Mutating an antibody Fv against a Methylobacterium DUF4926 domain-containing protein

Target sequence: MTNEPDILTKSGALSFLGRARLRAERQARDGTRVPAGAAGTVVEILGGGQACIVEFVDPVQAVLTVRAEDLTALR

Starting Fv, with heavy and light chains each numbered sequentially: VH: QVQLQQPGAELVKPGASVKMSCKASGYIFTRGSITWVKQRPGQGLEWIGDINPGYGIINYNEKFKSKATLTVDTSSSTAYMQLRSLTSEDSAVYYCAREVFISGIPSFVIDYWGQGTSVTVSS VL: DIVLTQSPVSLAVSLGQRATISCRASESVEQFGVQLLYWYQQKPGQAPKLLIYRASKLISGIPARFSGSGSRTDFTLTIHPVEADDVATYYCQQNLKKPLTFGGGTKLEIK

Co-folded model of the target and the binder:
């Protein structure tokens, strides 16, 4: 089947394959630091909207699992 | 096709050091981490550490921090592990493996392994 | 460090029957509902091969007779029906926290 419907969160409408911006600097599992304001693509929504897996390419390549409240949805 | 090539065997004396290679091919070397794993004969698997060749970030298991040094040479797509002050406890097979994020599943996986380098420390 | 304890250490199963392997974690390996627990197969003289990711999801190309289940601290690998090609040692591995850790292994033999 195709994608799940969008899930609304406290931080706005985060959706599968949507864009999101990181509110504060975070560290990826390998130690790579992803700066506040970095934008990435939501590749999975977890815990019924509690968190997302977000893939970043710019300014650094990294993958983070981030609580929805620490993201801002982008249009 | 992804491959990680490791030398098959090293015979070394106690107290010496050994540096072993892990030559990667079939993918963009900076788009995956290289993980190193120890397996003593008849025993389980121990994670030694990993290295991100794109940013040079290294994570060590504290148990191995004084034993192992991880490096990469991006121009030759080769990762290295040096073991120092060898003892009989260091006789084992040492694997390198690729850890990558696969967006479609989505998950980090350790998906390709070298065939291992067998290190024998003889007295 | 998250300690993974596998049981049994070894088992012998008749062809066509079910093999059940347990992995217990010293603390939960769950992150937002995702079980960061993996299963590997290692045949003698070979490198480990990934079978299952996220506790229950089968890697492409792995036969459907392999399945995984469990959550948080208690996990199971099931092989049904067991075939001769399944003679190997099986390891669970957690990927929630570094250092990454493996279970002690379970050796499967044909009875």
């Amino acid at each position: 089947m195709t994608n799940e419907p969008d899930i609304l969160t406290k931080s706005g409408a985060l959706s599968f394959l949507g864009r999101a911006r990181l509110r504060a600097e975070r560290q990826a599992r390998d130690g790579t630091r992803v700066p506040a304001g970095a934008a990435g693509t939501v590749v999975e929504i977890l815990g019924g909207g509690q968190a997302c897996i977000v893939e970043f390419v710019d300014p650094v390549q990294a993958v983070l699992t981030v609580r929805a409240e620490d993201l801002t949805a982008l249009r | 096709q992804v491959q990680l090539q490791q030398p098959g065997a090293e015979l070394v004396k106690p107290g010496a050091s050994v540096k072993m290679s892990c030559k990667a091919s079939g993918y963009i070397f900076t788009r995956g981490s290289i993980t190193w794993v120890k397996q003593r004969p008849g025993q389980g698997l121990e994670w030694i550490g990993d290295i991100n060749p794109g940013y040079g970030i290294i994570n060590y298991n504290e148990k191995f921090k004084s034993k192992a040094t991880l490096t990469v040479d991006t121009s030759s797509s080769t990762a290295y592990m040096q073991l120092r002050s060898l003892t009989s406890e260091d006789s084992a097979v040492y694997y390198c493996a690729r850890e990558v994020f696969i967006s479609g599943i989505p998950s980090f996986v350790i998906d390709y392994w070298g065939q291992g380098t067998s290190v024998t420390v003889s007295s | 460090d998250i300690v993974l304890t596998q049981s049994p250490v070894s088992l012998a199963v008749s062809l066509g029957q079910r093999a059940t392997i347990s992995c217990r974690a010293s603390e939960s390996v769950e992150q937002f509902g995702v079980q960061l627990l993996y299963w590997y197969q290692q045949k003698p003289g070979q490198a480990p091969k990934l079978l299952i990711y996220r506790a229950s999801k089968l890697i492409s190309g792995i036969p459907a007779r392999f399945s995984g289940s469990g959550s948080r601290t208690d996990f199971t690998l099931t092989i049904h029906p067991v075939e001769a090609d399944d003679v190997a040692t099986y390891y669970c591995q957690q990927n929630l926290k570094k250092p990454l850790t493996f279970g002690g292994g379970t050796k499967l033999e044909i009875k």

Nothing here comes from an experiment: all structures and all effects on binding are computed predictions.

Candidate 1. Heavy Ser103Leu and heavy Gly104Asn change neighbours in CDR-H3. Ser103 hydrogen-bonds to target Glu55, while Gly104 has no lasting contact. The pair likely makes the Fv a tighter binder than the starting design, and this candidate becomes the incumbent. Leu103 trades the hydrogen bond for packing against target Val43, Asn104 stays clear of the target, and heavy Arg31 now packs and hydrogen-bonds with target Gln61. Covering a nonpolar valine may be worth more than a serine hydrogen bond, though neither mutation is tested alone.

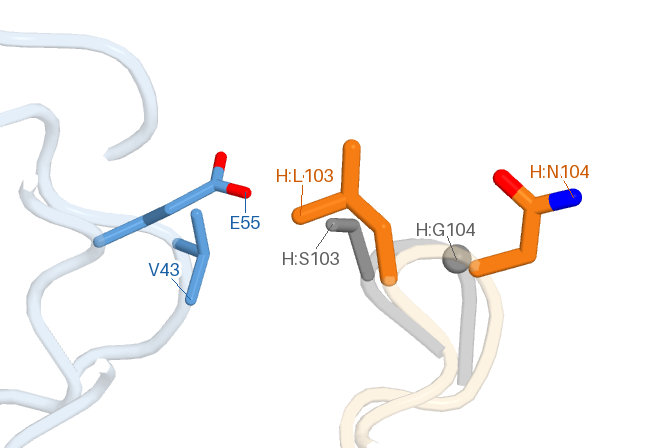
Heavy Ser103Leu and Gly104Asn near target Val43 and Glu55, with old side chains in gray, new ones in orange and target residues in blue. Dashes in these pictures mark polar contacts in a single prediction; the text follows the consensus of the predictions, so the two can differ.

Candidate 2. Heavy Arg31Asn shortens the CDR-H1 residue touching target Gln61, and heavy Phe101Val removes a CDR-H3 ring that rests on target Val43, Ile53 and Val63. For this variant, binding probably deteriorates sharply, and the incumbent stands. No reliable complex emerges, so new contacts cannot be read. Valine may be too small to cover that hydrophobic patch, but the loss of the arginine could also contribute.

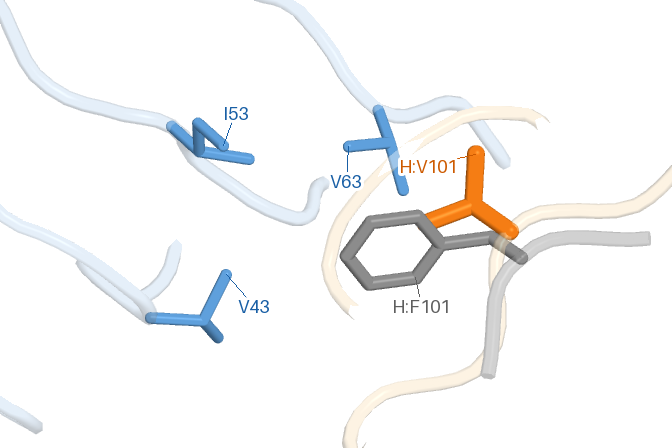
Heavy Phe101Val with target Val43, Ile53 and Val63.

Candidate 3. Heavy Phe108Glu in CDR-H3 accompanies light Phe32Leu in CDR-L1. Phe108 lies against target Arg29 and Val63. Phe32 nestles among target Leu46, Gln50, Ala51, Thr65 and Arg67, and its backbone hydrogen-bonds to that of target Gly47. The variant is dropped, as it is predicted to bind far worse. Its placement on the target is uncertain. A charge beside a valine and a smaller side chain in a broad site are both plausible liabilities.

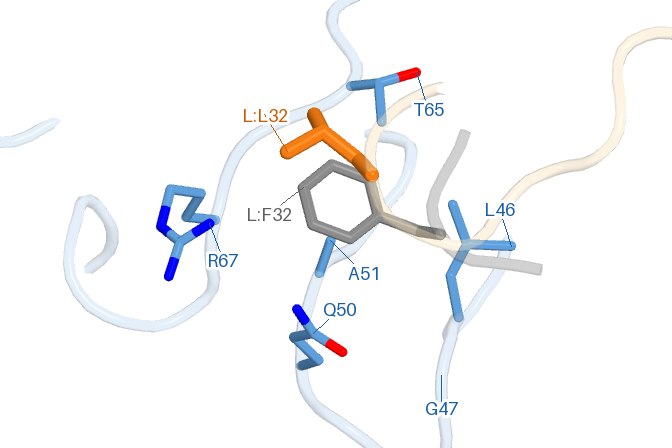
Light Phe32Leu with target Leu46, Gly47, Gln50, Ala51, Thr65 and Arg67.

Candidate 4. Heavy Ser33Pro alters a CDR-H1 residue that only grazes target Asp30. In predicted binding, the variant is severely impaired and is set aside. It yields no dependable pose. So slight a contact hardly explains the result; proline, which restricts the backbone and lacks an amide hydrogen, may distort the loop.

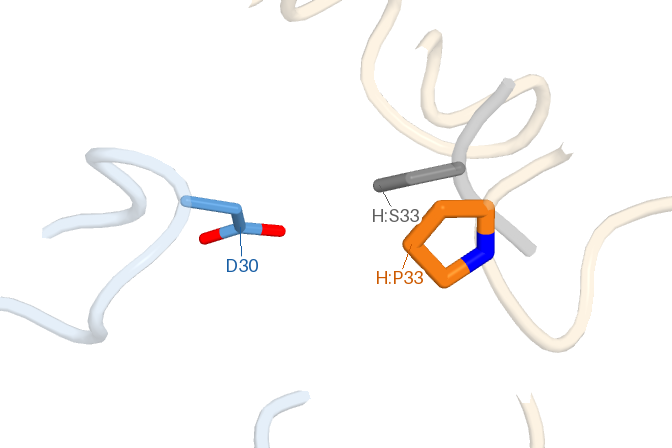
Heavy Ser33Pro beside target Asp30.

Candidate 5. Heavy Tyr55Asp replaces a CDR-H2 ring that packs on target Thr32 and Val60 and hydrogen-bonds to the backbone of target Gln61. Light Phe32Tyr adds a hydroxyl to the ring between target Leu46 and Arg67. All told, the variant is expected to bind much more weakly than the incumbent. Asp55 hydrogen-bonds to Thr32 but keeps none of the tyrosine's packing or its backbone bond, and heavy Arg31 leaves Gln61. Tyr32 retains the old contacts except Arg67. The heavier losses surround position 55, which suggests, without proving, that the aspartate costs more.

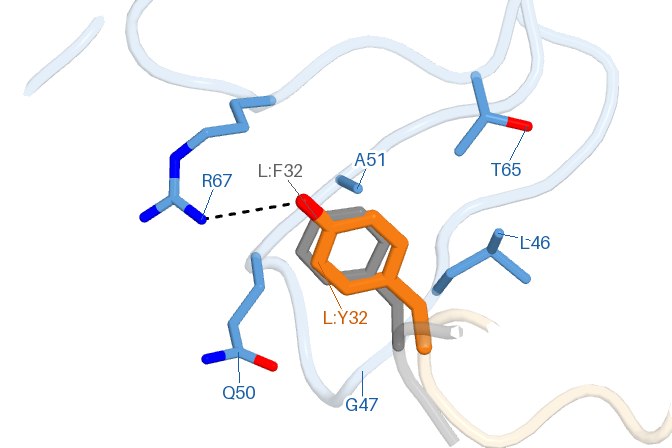
Light Phe32Tyr with target Leu46, Gly47, Gln50, Ala51, Thr65 and Arg67.

Candidate 6. Heavy Phe101Gly strips away the side chain over target Val43, Ile53 and Val63, and light Phe32Tyr again modifies the ring beside target Leu46. Together they likely make the Fv a far looser binder, so neither is kept. No trustworthy pose is found. Since Tyr32 still allowed one in candidate 5, suspicion falls on the glycine, which would leave the patch bare and the loop more flexible.

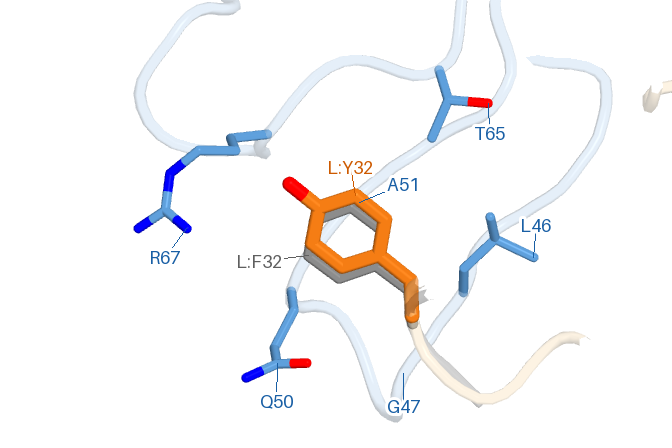
Light Phe32Tyr at the site formed by target Leu46, Gly47, Gln50, Ala51, Thr65 and Arg67.

Candidate 7. Heavy Ser33Asn enlarges the residue skirting target Asp30, while heavy Phe101Gly again removes the ring from target Val43, Ile53 and Val63. Binding probably deteriorates greatly, and the incumbent holds. The complex is again unresolved. Every candidate that shrinks Phe101 ends this way, pointing to an anchoring role, although each carries a second mutation and position 33 is sensitive by itself.

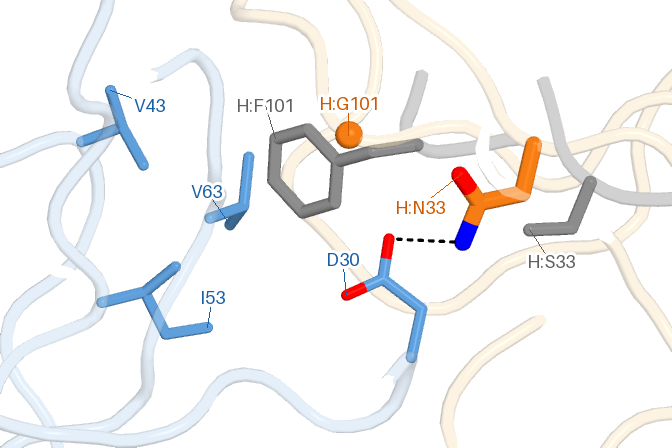
Heavy Phe101Gly and Ser33Asn with target Asp30, Val43, Ile53 and Val63.

Candidate 8. Heavy Leu103Trp puts a larger side chain where leucine touches target Val43. The prediction is no real gain and no real loss, so leucine stays. Trp103 keeps Val43, reaches target Phe16 and Leu17, and hydrogen-bonds to target Glu55. The position evidently has room, but the added contacts bring no clear benefit, perhaps because fixing a bulky ring in place has its own cost.

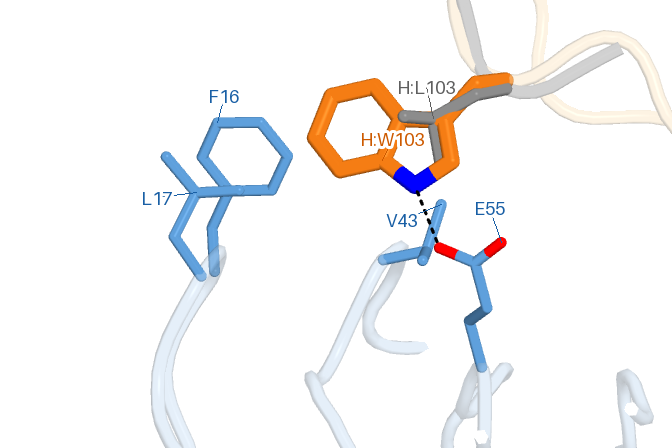
Heavy Leu103Trp with target Phe16, Leu17, Val43 and Glu55.

Candidate 9. Heavy Ile57Val trims a CDR-H2 residue lying on target Gly31 and Thr32. Light Leu96Ile reshapes a CDR-L3 residue that brushes target Arg29. Binding-wise, the variant is modelled as heavily impaired and is not retained. Val57 reaches only Gly31, Ile96 has no persistent contact, and heavy Asn59 loses its hydrogen bond to the backbone of target Asp30. These conservative changes seem to loosen the hold on the Arg29–Thr32 stretch from both chains.

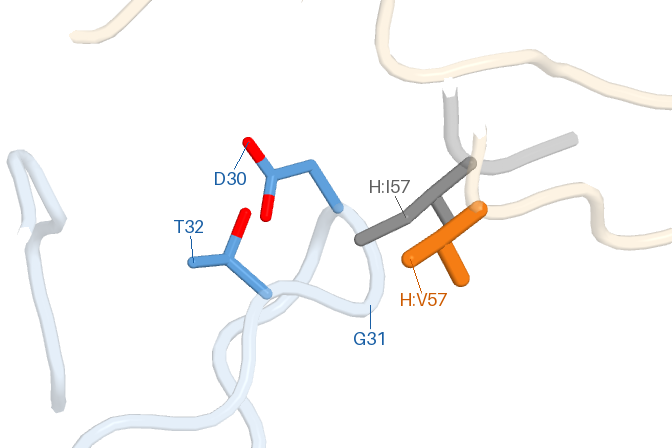
Heavy Ile57Val with target Asp30, Gly31 and Thr32.

Candidate 10. Heavy Gly54Arg adds a long side chain at a CDR-H2 position with no stable target contact. Overall, the variant is predicted to bind more strongly, and it becomes the incumbent, retaining Leu103 and Asn104. Arg54 packs against target Gln61 and hydrogen-bonds to it, while heavy Arg31 gives up those same interactions. The gain may arise because position 54 presents an arginine to this glutamine at a better angle, next to the backbone bond from heavy Tyr55.

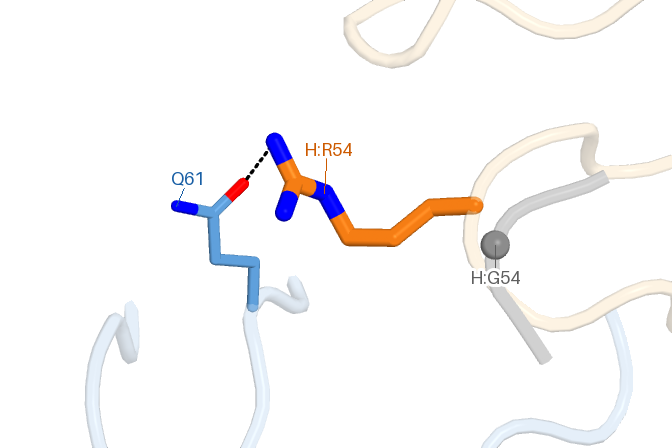
Heavy Gly54Arg beside target Gln61.

Candidate 11. Heavy Phe108Leu reduces a ring that, in the new incumbent, packs only on target Val63. Light Asn95Glu alters a CDR-L3 residue that hydrogen-bonds to target Arg29 through both backbone and side chain. The combination likely makes the Fv a much looser binder and is discarded. Leu108 no longer holds the target, Glu95 keeps only the backbone bond, and light Phe32 slips off target Gln50. Leucine seems too short, and glutamate forms no salt bridge despite its complementary charge.

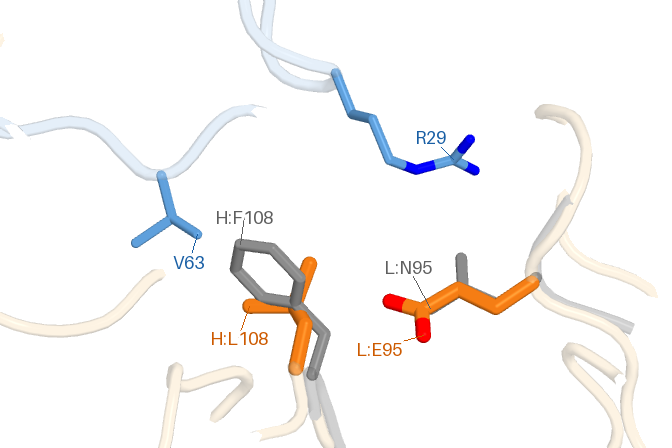
Light Asn95Glu and heavy Phe108Leu with target Arg29 and Val63.

Candidate 12. Heavy Pro106Leu changes a CDR-H3 residue resting on target Glu44, and light Asn95Asp places a charge on the residue bonded to target Arg29. Binding probably deteriorates, leaving the incumbent in place. Asp95 keeps the backbone bond and forms a salt bridge with Arg29. Leu106 touches target Val43 as well as Glu44, but heavy Phe101 loses Val43. Leucine may crowd the phenylalanine or relax a loop that proline stiffened; the salt bridge does not rescue the pair.

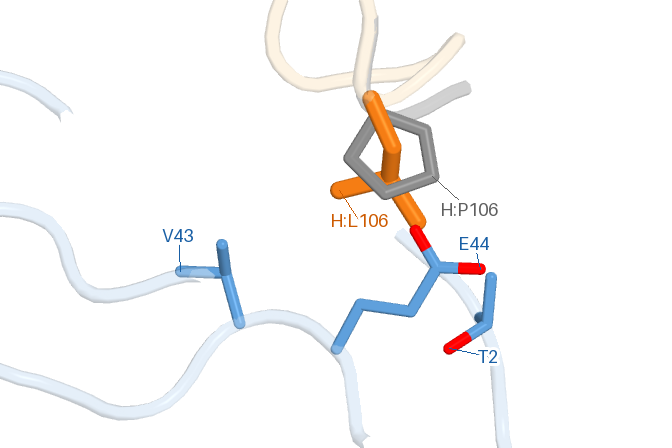
Heavy Pro106Leu with target Thr2, Val43 and Glu44.

Candidate 13. Heavy Glu99Tyr changes a CDR-H3 residue with no regular target contact, and heavy Pro106Leu again replaces the proline on target Glu44. This variant is dropped, with far worse binding predicted. Leu106 once more gains target Val43 as heavy Phe101 loses it. Tyr99 scarcely meets target Arg29, while light Asn95 loses its side-chain bond to that arginine and heavy Asn59 its bond to the target Asp30 backbone. The tyrosine's bulk, or the missing negative charge, may unsettle this polar network.

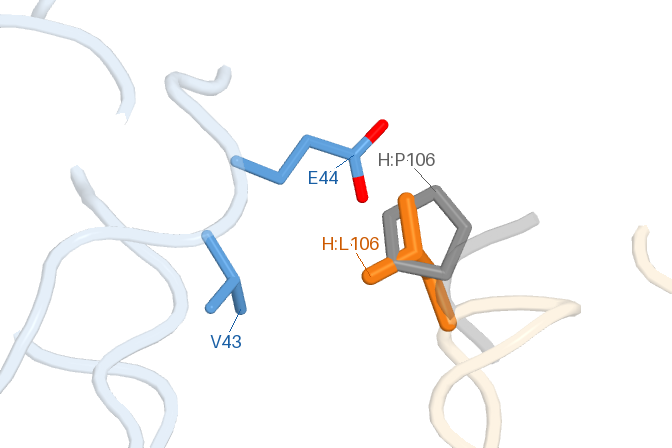
Heavy Pro106Leu with target Val43 and Glu44.

Candidate 14. Heavy Ile57Val shortens the residue on target Gly31 and Thr32, and heavy Ile58Thr makes its noncontacting CDR-H2 neighbour polar. Predicted binding is impaired, and both isoleucines stay. Val57 again misses Thr32, and Thr58 finds no partner. The methyl group that valine lacks may be needed to reach the threonine, though an indirect effect of Thr58 remains possible.

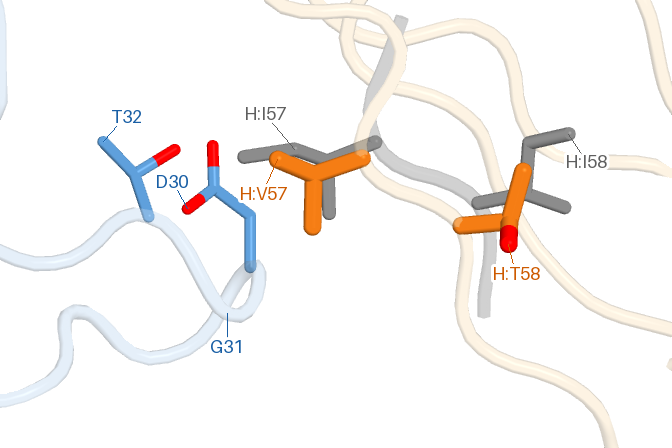
Heavy Ile57Val and Ile58Thr near target Asp30, Gly31 and Thr32.

Candidate 15. Heavy Ile57Val, at target Gly31 and Thr32, is paired with heavy Phe108Trp, which enlarges the ring on target Val63. On balance, the variant is computed to bind far more weakly and is rejected. Val57 keeps only Gly31, and Trp108 leaves Val63 for target Arg29 and Asp30. Heavy Leu103 moves from target Val43 to Glu55, and heavy Arg54 stops packing on target Gln61. Such scattered changes suggest that the whole Fv sits differently.

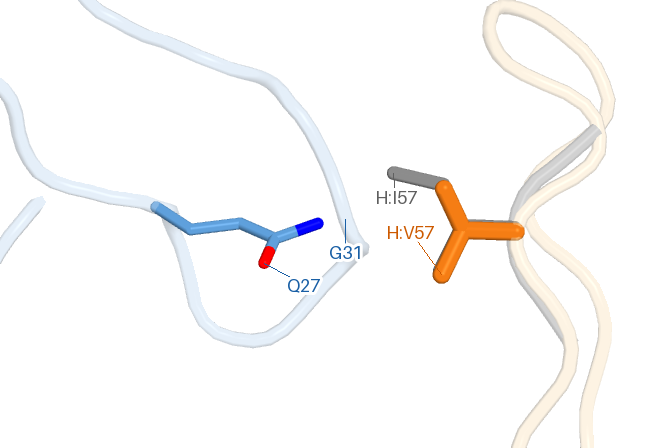
Heavy Ile57Val with target Gln27 and Gly31, the old binder overlaid on the new pose.

Candidate 16. Heavy Phe108Trp alone replaces the ring on target Val63. It likely makes the Fv a looser binder, and the incumbent remains. Trp108 packs on target Arg29 instead, and heavy Leu103 gains contact with target Glu55. The indole apparently fits the valine less well than a phenyl ring does. The decline is milder than in candidate 15, implying that Ile57Val adds a penalty of its own.

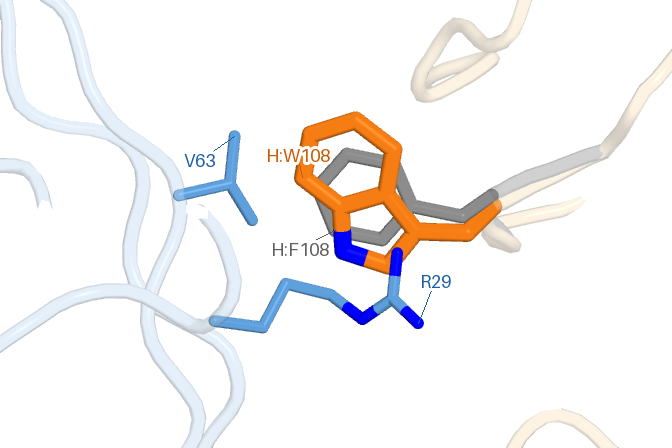
Heavy Phe108Trp with target Arg29 and Val63.

The best design is candidate 10, carrying heavy Gly54Arg, Ser103Leu and Gly104Asn. It has a confidently modelled interface and is predicted to bind far better than the starting Fv.

Final sequence: VH: QVQLQQPGAELVKPGASVKMSCKASGYIFTRGSITWVKQRPGQGLEWIGDINPRYGIINYNEKFKSKATLTVDTSSSTAYMQLRSLTSEDSAVYYCAREVFILNIPSFVIDYWGQGTSVTVSS VL: DIVLTQSPVSLAVSLGQRATISCRASESVEQFGVQLLYWYQQKPGQAPKLLIYRASKLISGIPARFSGSGSRTDFTLTIHPVEADDVATYYCQQNLKKPLTFGGGTKLEIK

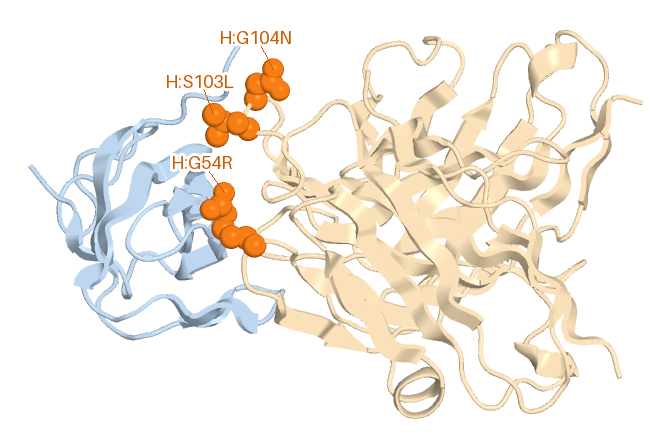
The final complex, with the target in pale blue, the binder in pale orange and side chains that differ from the start as orange spheres.

The predictions favor a binder that covers the target's hydrophobic strand surface with well-fitted side chains. Heavy Phe101 spans target Val43, Ile53 and Val63, supported by phenylalanine at heavy 108 and proline at heavy 106. Heavy 103 suits a large hydrophobic residue, with leucine and tryptophan about equal. Light Phe32 and Val34 cover target Leu46, and light Arg54 forms a salt bridge with target Glu44, although Val34 and this arginine are never varied.

Along the target's loops, the predictions favor hydrogen bonds backed by packing: heavy Arg54 and Tyr55 at Gln61, heavy Ile57 across Gly31 and Thr32, heavy Asn52 and Asn59 at Asp30, and light Asn95 and Leu96 at Arg29. They argue against proline at heavy 33, tryptophan at heavy 108 and valine at heavy 57. Less certainly, since the evidence comes from paired mutations, they also discourage shrinking the interface aromatics, putting leucine at heavy 106 or tyrosine at heavy 99, and making light 95 acidic merely because an arginine lies opposite.